Mutations in a minibinder designed against cyanoglobin HbN

The target was cyanoglobin (hemoglobin-like protein HbN) from Caenispirillum salinarum.

Target sequence: MDTLYARLGGPAAVARLVFDFYDRVLKHERLAAFFATTDMARLVDHQARFLGSVMGGPAAQSDGRLREVHAGLDIRPEDFDAMLGLLQEALQAHAVAPADVEHVMAEMRRRRPLIVRARETSPSR

Starting binder: QREGEVSDEAWRRLIRKIRRVLRKLIKLNPGAFELLELFRRMAANGENASPAQRPEFYELLEVFYEFLRRELEEAERRRRR

The predicted pose of the binder on its target:
């Protein structure tokens, strides 16, 4: 009933977290490279919708959309772990309670197979 | 961005636009004050970014500006209280 999404302040609060998160990502030496050529507006919009749904907000196109957004990025397991660390920092900076932080992190980990690049050969022909 | 580098003029213009919208939003919704600290950090990080990364910070701030505009429009609609 009382979702984390609602407790934080709905879409405005989620947007703050996403902007905070990507500000940290762009400062990260390794992770920043993933976004050097990415359409930031589309990425931020889609991530805000996704994170909001993870937090109990309005449903979003989840699994298929996540796979599509991340398919070309070649995100490795260690990159995913680093991104989770930055997300955790952003949540803590916004005074999200430890139990709620754990919940978000668990939901993100459950989606790991959709985000981390599947083992595959070069897609070129 | 490949279209061109971010000029100091373009950067400062975007910063001014964001400040203007944010001030209006805070007047209508004092809770938006928390966005001010985030904005200051993002702006500082972009100003300190390498030339190669500055376009990404500019783009992030453009998206932030669009977000703030939407929030202001929503707040103005809710003025009926």
């Amino acid at each position: 009933m009382d979702t984390l999404y609602a407790r934080l302040g709905g879409p405005a609060a989620v947007a703050r977290l996403v902007f905070d998160f990507y500000d940290r990502v762009l400062k990260h030496e390794r992770l920043a490279a993933f976004f050097a050529t990415t359409d930031m507006a589309r990425l931020v919009d889609h991530q805000a919708r996704f994170l909001g749904s993870v937090m109990g907000g309005p449903a979003a196109q989840s699994d298929g959309r996540l796979r599509e957004v991340h398919a070309g990025l070649d995100i490795r397991p260690e990159d995913f772990d680093a991104m989770l660390g930055l997300l955790q920092e952003a949540l803590q900076a916004h005074a999200v309670a430890p139990a709620d932080v754990e919940h978000v992190m668990a939901e993100m980990r459950r989606r790991r197979p959709l985000i981390v690049r599947a083992r595959e050969t070069s897609p070129s022909r | 961005q490949r279209e061109g580098e971010v000029s100091d003029e373009a950067w400062r213009r975007l910063i001014r636009k964001i400040r203007r919208v944010l001030r209006k939003l805070i007047k209508l919704n004092p809770g938006a004050f928390e966005l001010l600290e985030l904005f200051r950090r993002m702006a500082a990080n972009g100003e300190n970014a390498s030339p190669a990364q500055r376009p990404e910070f500019y783009e992030l701030l453009e998206v932030f500006y669009e977000f703030l505009r939407r929030e202001l429009e929503e707040a103005e609609r809710r003025r009926r209280r």

All structures and binding outcomes below were computed, and none was measured.

Design 1. The mutation p.Glu59Asn was predicted to improve binding over the starting binder. Residue 59, in binder helix 3, lay against target Met40 both before and after, so the contacts did not explain the gain. A shorter, uncharged side chain may better suit this nonpolar neighbor. The design became the current lead.

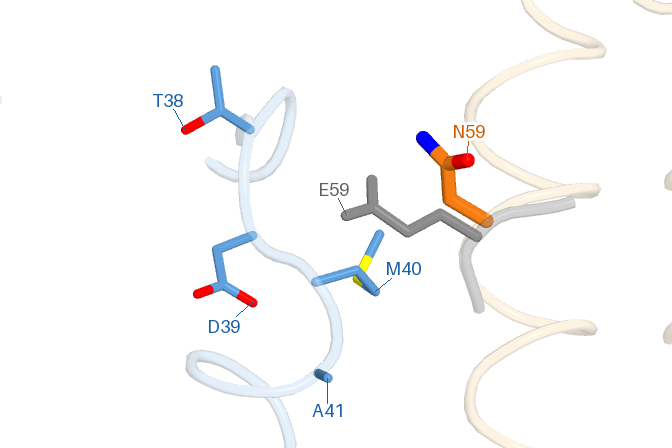
p.Glu59Asn near target Met40 and Ala41, with the old side chain gray, the new one orange and target residues blue. Throughout, dashed lines are the polar contacts of just the one model drawn; some don't hold up in repeat predictions, and the text doesn't count them.

Design 2. With p.Arg12Glu/p.Glu34Pro, the binder was predicted to bind more weakly than the current lead. In helix 2, Pro34 still touched target Arg16 but could not form the glutamate's salt bridge. Residue 12, in helix 1, had no lasting target contact in either form. The lost bridge or the charge reversal could have been responsible, and neither mutation was kept.

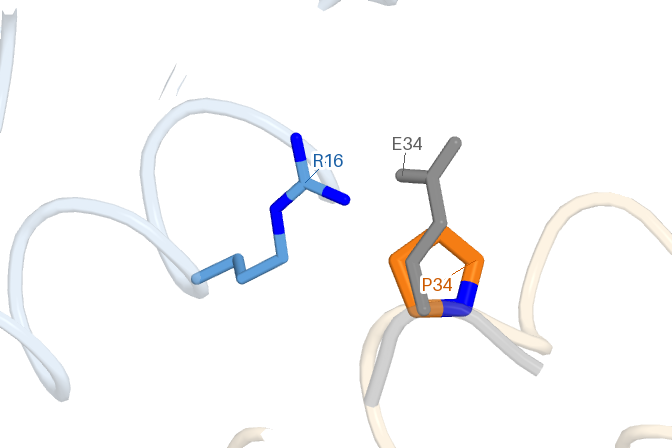
p.Glu34Pro beside target Arg16.

Design 3. The pair p.Arg41Gln/p.Phe64Pro was predicted to impair binding severely, leaving no reliable complex. Binder Arg41, in helix 2, had formed salt bridges with target Asp20 and Asp23, which neutral glutamine cannot do. Proline removed the ring resting on target Phe19 and probably distorted helix 3. Both were discarded.

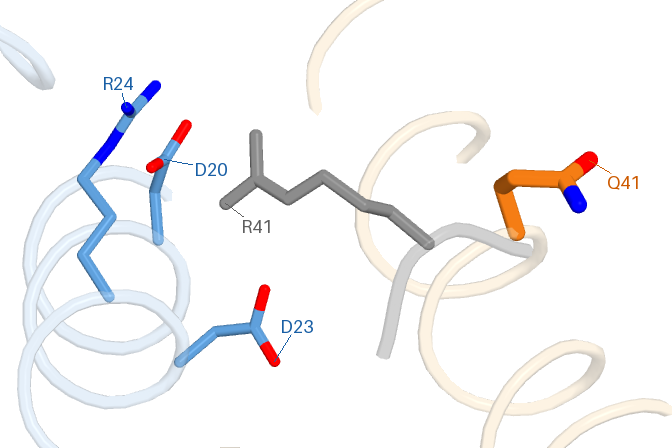
p.Arg41Gln overlaid on the earlier pose, with target Asp20, Asp23 and Arg24.

Design 4. Predicted binding was far weaker with p.Asn59Ala/p.Leu60Val/p.Val63Leu/p.Phe64Tyr. These helix 3 positions had covered the target's hydrophobic patch, with binder Leu60 reaching Phe19, Tyr22, Leu26 and Met40. Shortening residue 60 while enlarging 63 and 64 may have spoiled the fit, although the binder's placement was too uncertain to tell. The current lead stood.

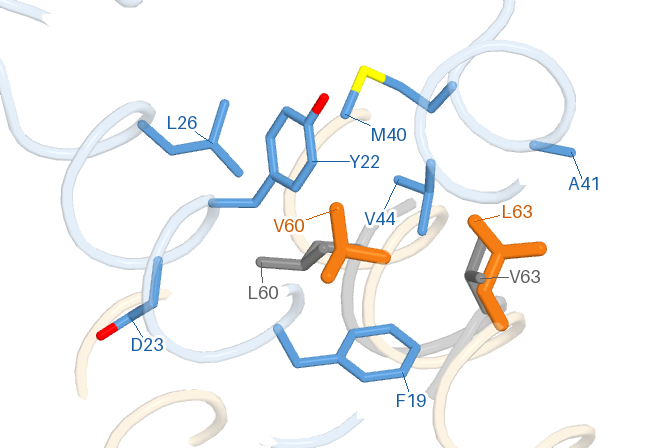
p.Leu60Val/p.Val63Leu with target Phe19, Tyr22, Leu26, Met40 and Val44.

Design 5. The combination p.Glu56Arg/p.Phe57Trp/p.Leu60Asp/p.Val63Ile was predicted to bind much more weakly and was dropped. No dependable binding mode emerged. Binder residues 56 and 57 had flanked target Leu26, and Val63 had met target Phe19 and Val44. Aspartate at 60 was a plausible culprit, since it would bury a charge in the hydrophobic patch, close to target Asp23.

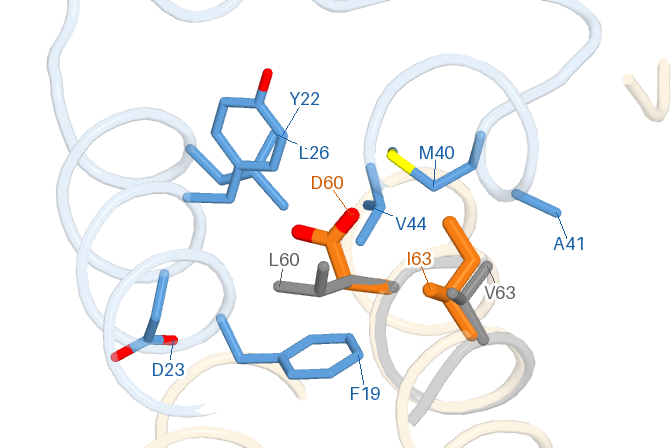
p.Leu60Asp/p.Val63Ile overlaid on the earlier pose, with target Phe19, Asp23, Leu26 and Met40.

Design 6. Introducing p.Glu34Ile/p.Arg41Lys/p.Phe57Leu/p.Phe67Leu was predicted to impair binding greatly, and the arrangement of the complex became uncertain. Lysine kept the charge at binder position 41 but lacked the broad guanidinium group that had spanned target Asp20 and Asp23. The binder also gave up its salt bridge to target Arg16 and the rings of Phe57, on target Leu26, and Phe67, on target Ala12, Ala15 and Phe19. The effects could not be separated, and the set was rejected.

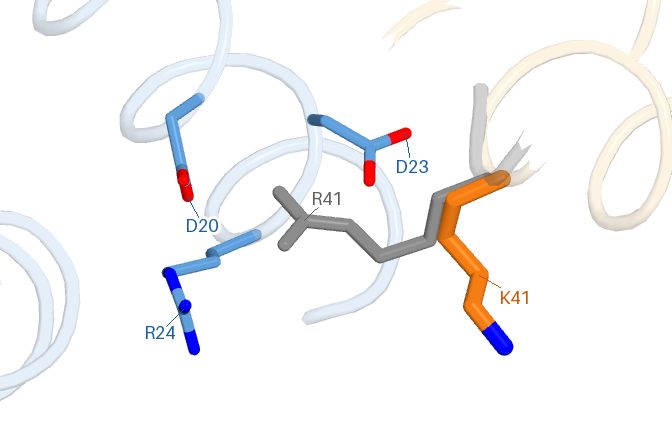
p.Arg41Lys overlaid on the earlier pose, with target Asp20, Asp23 and Arg24.

Design 7. A binder carrying p.Leu38Tyr/p.Arg41His/p.Glu56Leu/p.Asn59Val was predicted to bind far more weakly and was not pursued. It could not be positioned reliably. The nonpolar residues at 56 and 59 seemed compatible with target Leu26 and Met40. In helix 2, however, tyrosine may have crowded target Asp20, and the short, mostly neutral histidine was unlikely to sustain the salt bridges of binder Arg41.

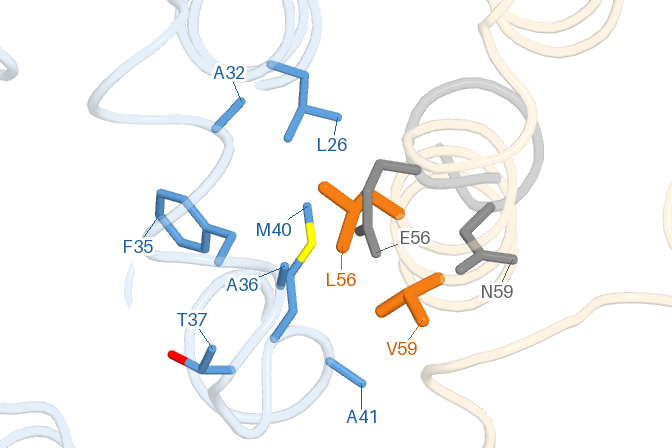
p.Glu56Leu/p.Asn59Val with target Leu26, Phe35, Ala36 and Met40.

Design 8. For p.Arg41Ile/p.Met42Arg, the prediction was much weaker binding, with no trustworthy complex. The pair shifted the positive charge one position along helix 2, to where binder Met42 had touched target Asp23. An arginine there apparently could not make up for the one lost at 41, or was itself disruptive. The current lead was unchanged.

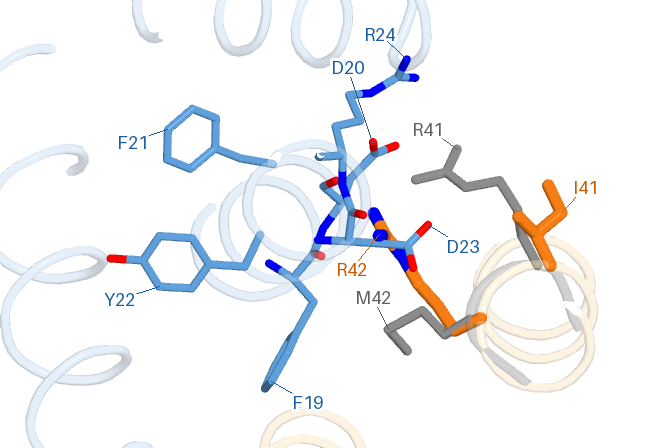
p.Arg41Ile/p.Met42Arg overlaid on the earlier pose, with target Phe19, Asp20, Asp23 and Arg24.

Design 9. The set p.Arg2Pro/p.Glu34Pro/p.Phe57Arg/p.Arg79Ala was predicted to bind more tightly. Binder Arg57, in helix 3, kept the phenylalanine's contact with target Leu26 and added a salt bridge and a backbone hydrogen bond to target Asp23. Arginine's long aliphatic stem and charged tip suit such a boundary between nonpolar and acidic surface. Pro34 only grazed target Arg16, while binder residues 2 and 79 had no persistent target contacts. Arg57 was an attractive explanation but was not tested alone. All four mutations passed into the new current lead.

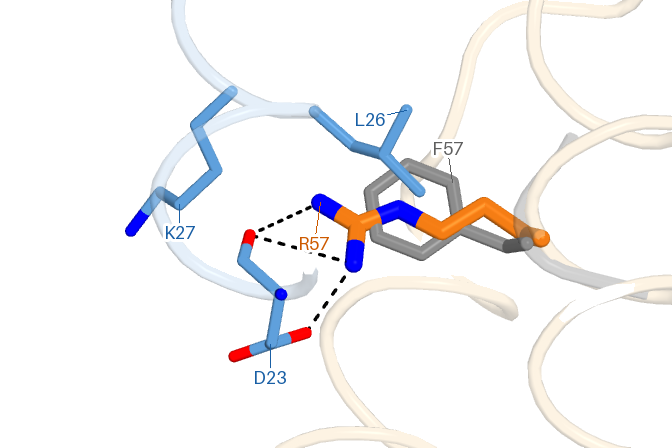
p.Phe57Arg with target Asp23, Leu26 and Lys27.

Design 10. Adding p.Pro34Val/p.Met42Arg/p.Asn59Met/p.Glu71Leu was predicted to impair binding sharply, and no well-defined complex remained. Binder Pro34 and Glu71 had only brushed target Arg16 and Ala12, and Asn59 had rested on target Met40. Arginine at 42, shared with design 8, might have crowded binder Arg41 and Arg57 around target Asp23. None of the mutations was retained.

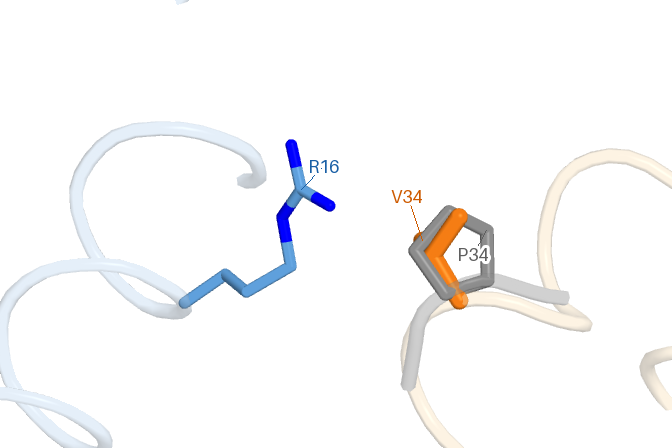
p.Pro34Val overlaid on the earlier pose, with target Arg16.

Design 11. The variant p.Leu38Asn/p.Leu60Phe/p.Val63Met/p.Glu71Gln was predicted to bind much more weakly, in an unresolved orientation, and was set aside. Larger side chains at binder positions 60 and 63 may have overfilled the space around target Phe19. Asparagine also replaced the leucine lying against target Asp20, whereas residue 71 had been peripheral.

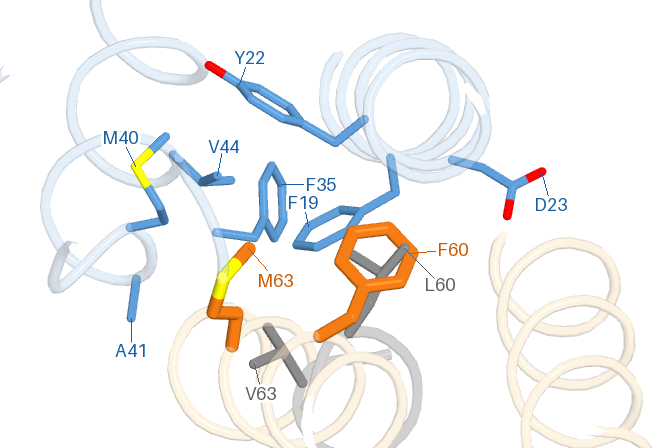
p.Leu60Phe/p.Val63Met with target Phe19, Tyr22, Met40 and Val44.

Design 12. Weaker binding was predicted for p.Val63Ala/p.Phe64Leu. Binder Ala63 still met target Phe19, Met40 and Ala41 but no longer reached Val44. Leu64 stayed on target Phe19, which binder Met42 now touched too. Losing the aromatic pairing, or shrinking two adjacent side chains at once, may have loosened the packing. The pair was not adopted.

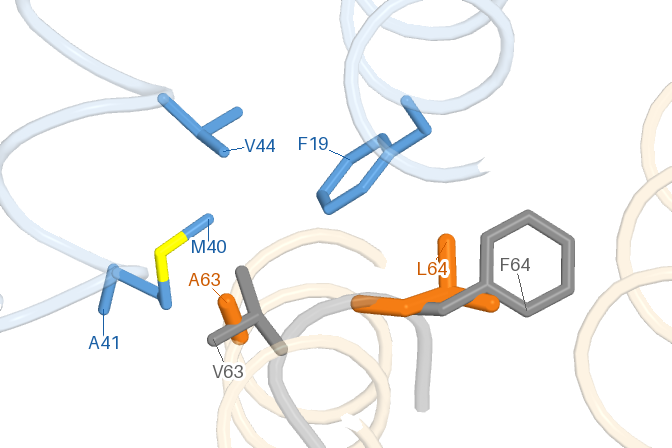
p.Val63Ala/p.Phe64Leu with target Phe19, Met40, Ala41 and Val44.

Design 13. The reversion p.Pro34Glu was predicted to impair binding. It restored the salt bridge with target Arg16 and brought binder Leu38 against that residue, but binder Arg41 lost its hydrogen bond to the backbone of target Asp20. An exposed salt bridge may be worth little, and proline may have helped set the start of helix 2. Pro34 stayed. The result also suggested that the loss in design 2 arose from p.Arg12Glu or from the different sequence background.

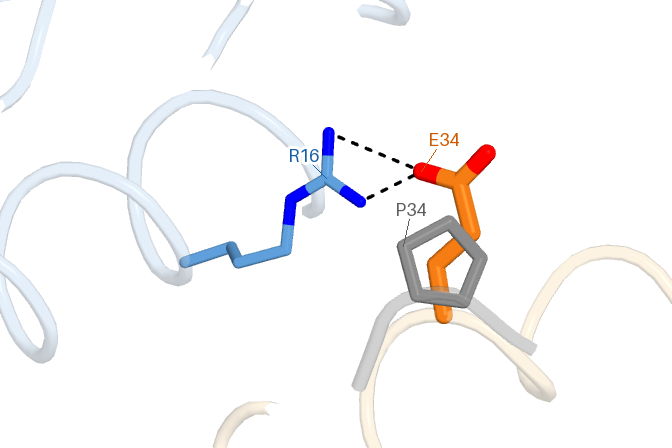
p.Pro34Glu beside target Arg16.

Design 14. With p.Glu56Ile/p.Val63Ala, the binder was predicted to bind more tightly. Binder Glu56 had touched target Ala36 and hydrogen-bonded to the backbone of Thr37. Isoleucine gave up that bond and settled against target Leu26, Phe35 and Ala36, a nonpolar surface suited to it. Ala63 again fell short of target Val44, while binder Pro34 and Leu38 closed in on target Arg16. Since Ala63 had also appeared in design 12, Ile56 was the likelier contributor, though it was not isolated. This design became the current lead.

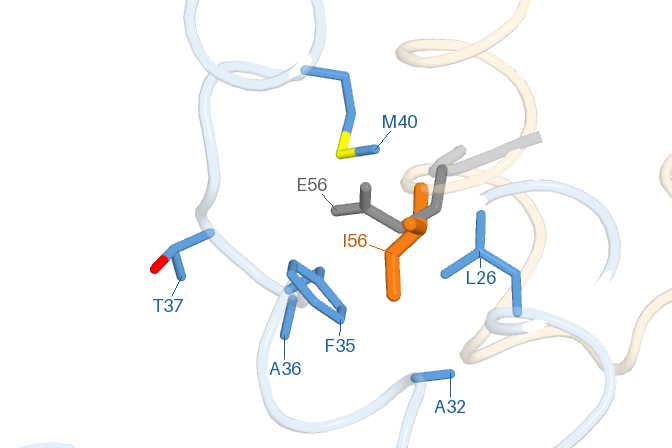
p.Glu56Ile with target Leu26, Phe35, Ala36 and Thr37.

Design 15. The mutations p.Arg57Asn/p.Leu60Pro were predicted to weaken binding greatly and gave no credible complex. Asparagine could not reproduce the salt bridge from binder Arg57 to target Asp23. Proline removed the leucine seated on target Phe19, Tyr22 and Leu26 and probably kinked helix 3. Neither was kept.

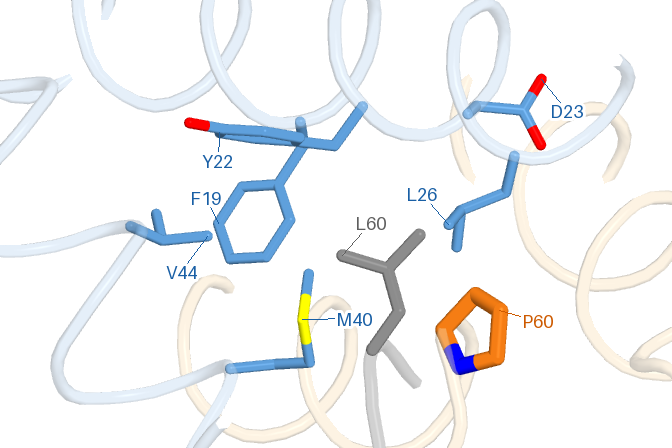
p.Leu60Pro overlaid on the earlier pose, with target Phe19, Tyr22 and Leu26.

Design 16. Binding was predicted to be far weaker with p.Leu38Phe/p.Arg41Tyr/p.Met42Gln/p.Glu71His, and the binder's position was left in doubt. Rings at binder positions 38 and 41 would add bulk against target Arg16 and Asp20 while removing the charge that paired with Asp20 and Asp23. Glutamine altered the contact with target Asp23, and residue 71 had been marginal. The current lead was retained.

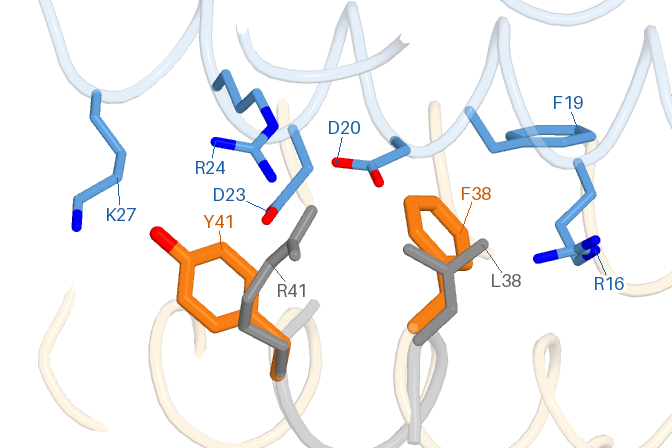
p.Leu38Phe/p.Arg41Tyr overlaid on the earlier pose, with target Arg16, Asp20 and Asp23.

The best binder overall was design 14, carrying p.Arg2Pro/p.Glu34Pro/p.Glu56Ile/p.Phe57Arg/p.Glu59Asn/p.Val63Ala/p.Arg79Ala. It was predicted to bind far more tightly than the starting binder, through a confidently modelled interface.

Final binder: QPEGEVSDEAWRRLIRKIRRVLRKLIKLNPGAFPLLELFRRMAANGENASPAQRPIRYNLLEAFYEFLRRELEEAERRARR

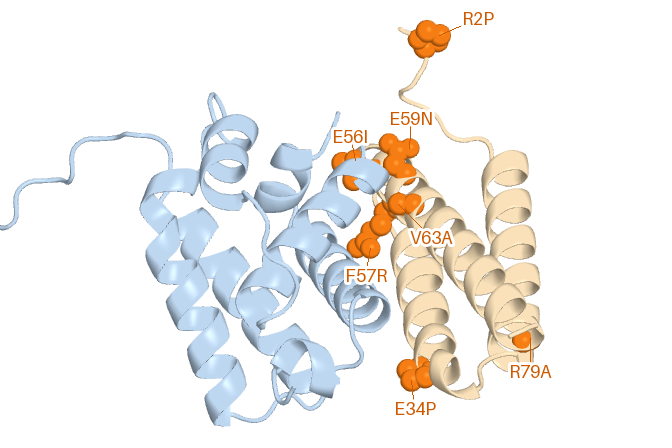
The final complex, with the target pale blue, the binder pale orange and side chains that differ from the start as orange spheres.

The predictions favored a binder that covered the target's hydrophobic patch and paired positive charges with the aspartates beside it. On helix 3, this meant a branched nonpolar residue, Ile56, against target Leu26, Phe35 and Ala36, with Leu60, a small Ala63, and aromatic Phe64 and Phe67 surrounding target Phe19. Arginines at binder positions 41 and 57 engaged target Asp20 and Asp23, flanked by Leu38, Met42 and the hydrogen-bonding Asn45. At the edges, single mutations favored asparagine over glutamate at 59, and proline over glutamate at 34.

The predictions argued against replacing binder Leu38, Arg41, Met42, Leu60 or Phe64, although those changes always came with others and individual blame remained uncertain. They also suggested avoiding proline within helix 3, and charge or extra bulk at the center of the hydrophobic patch.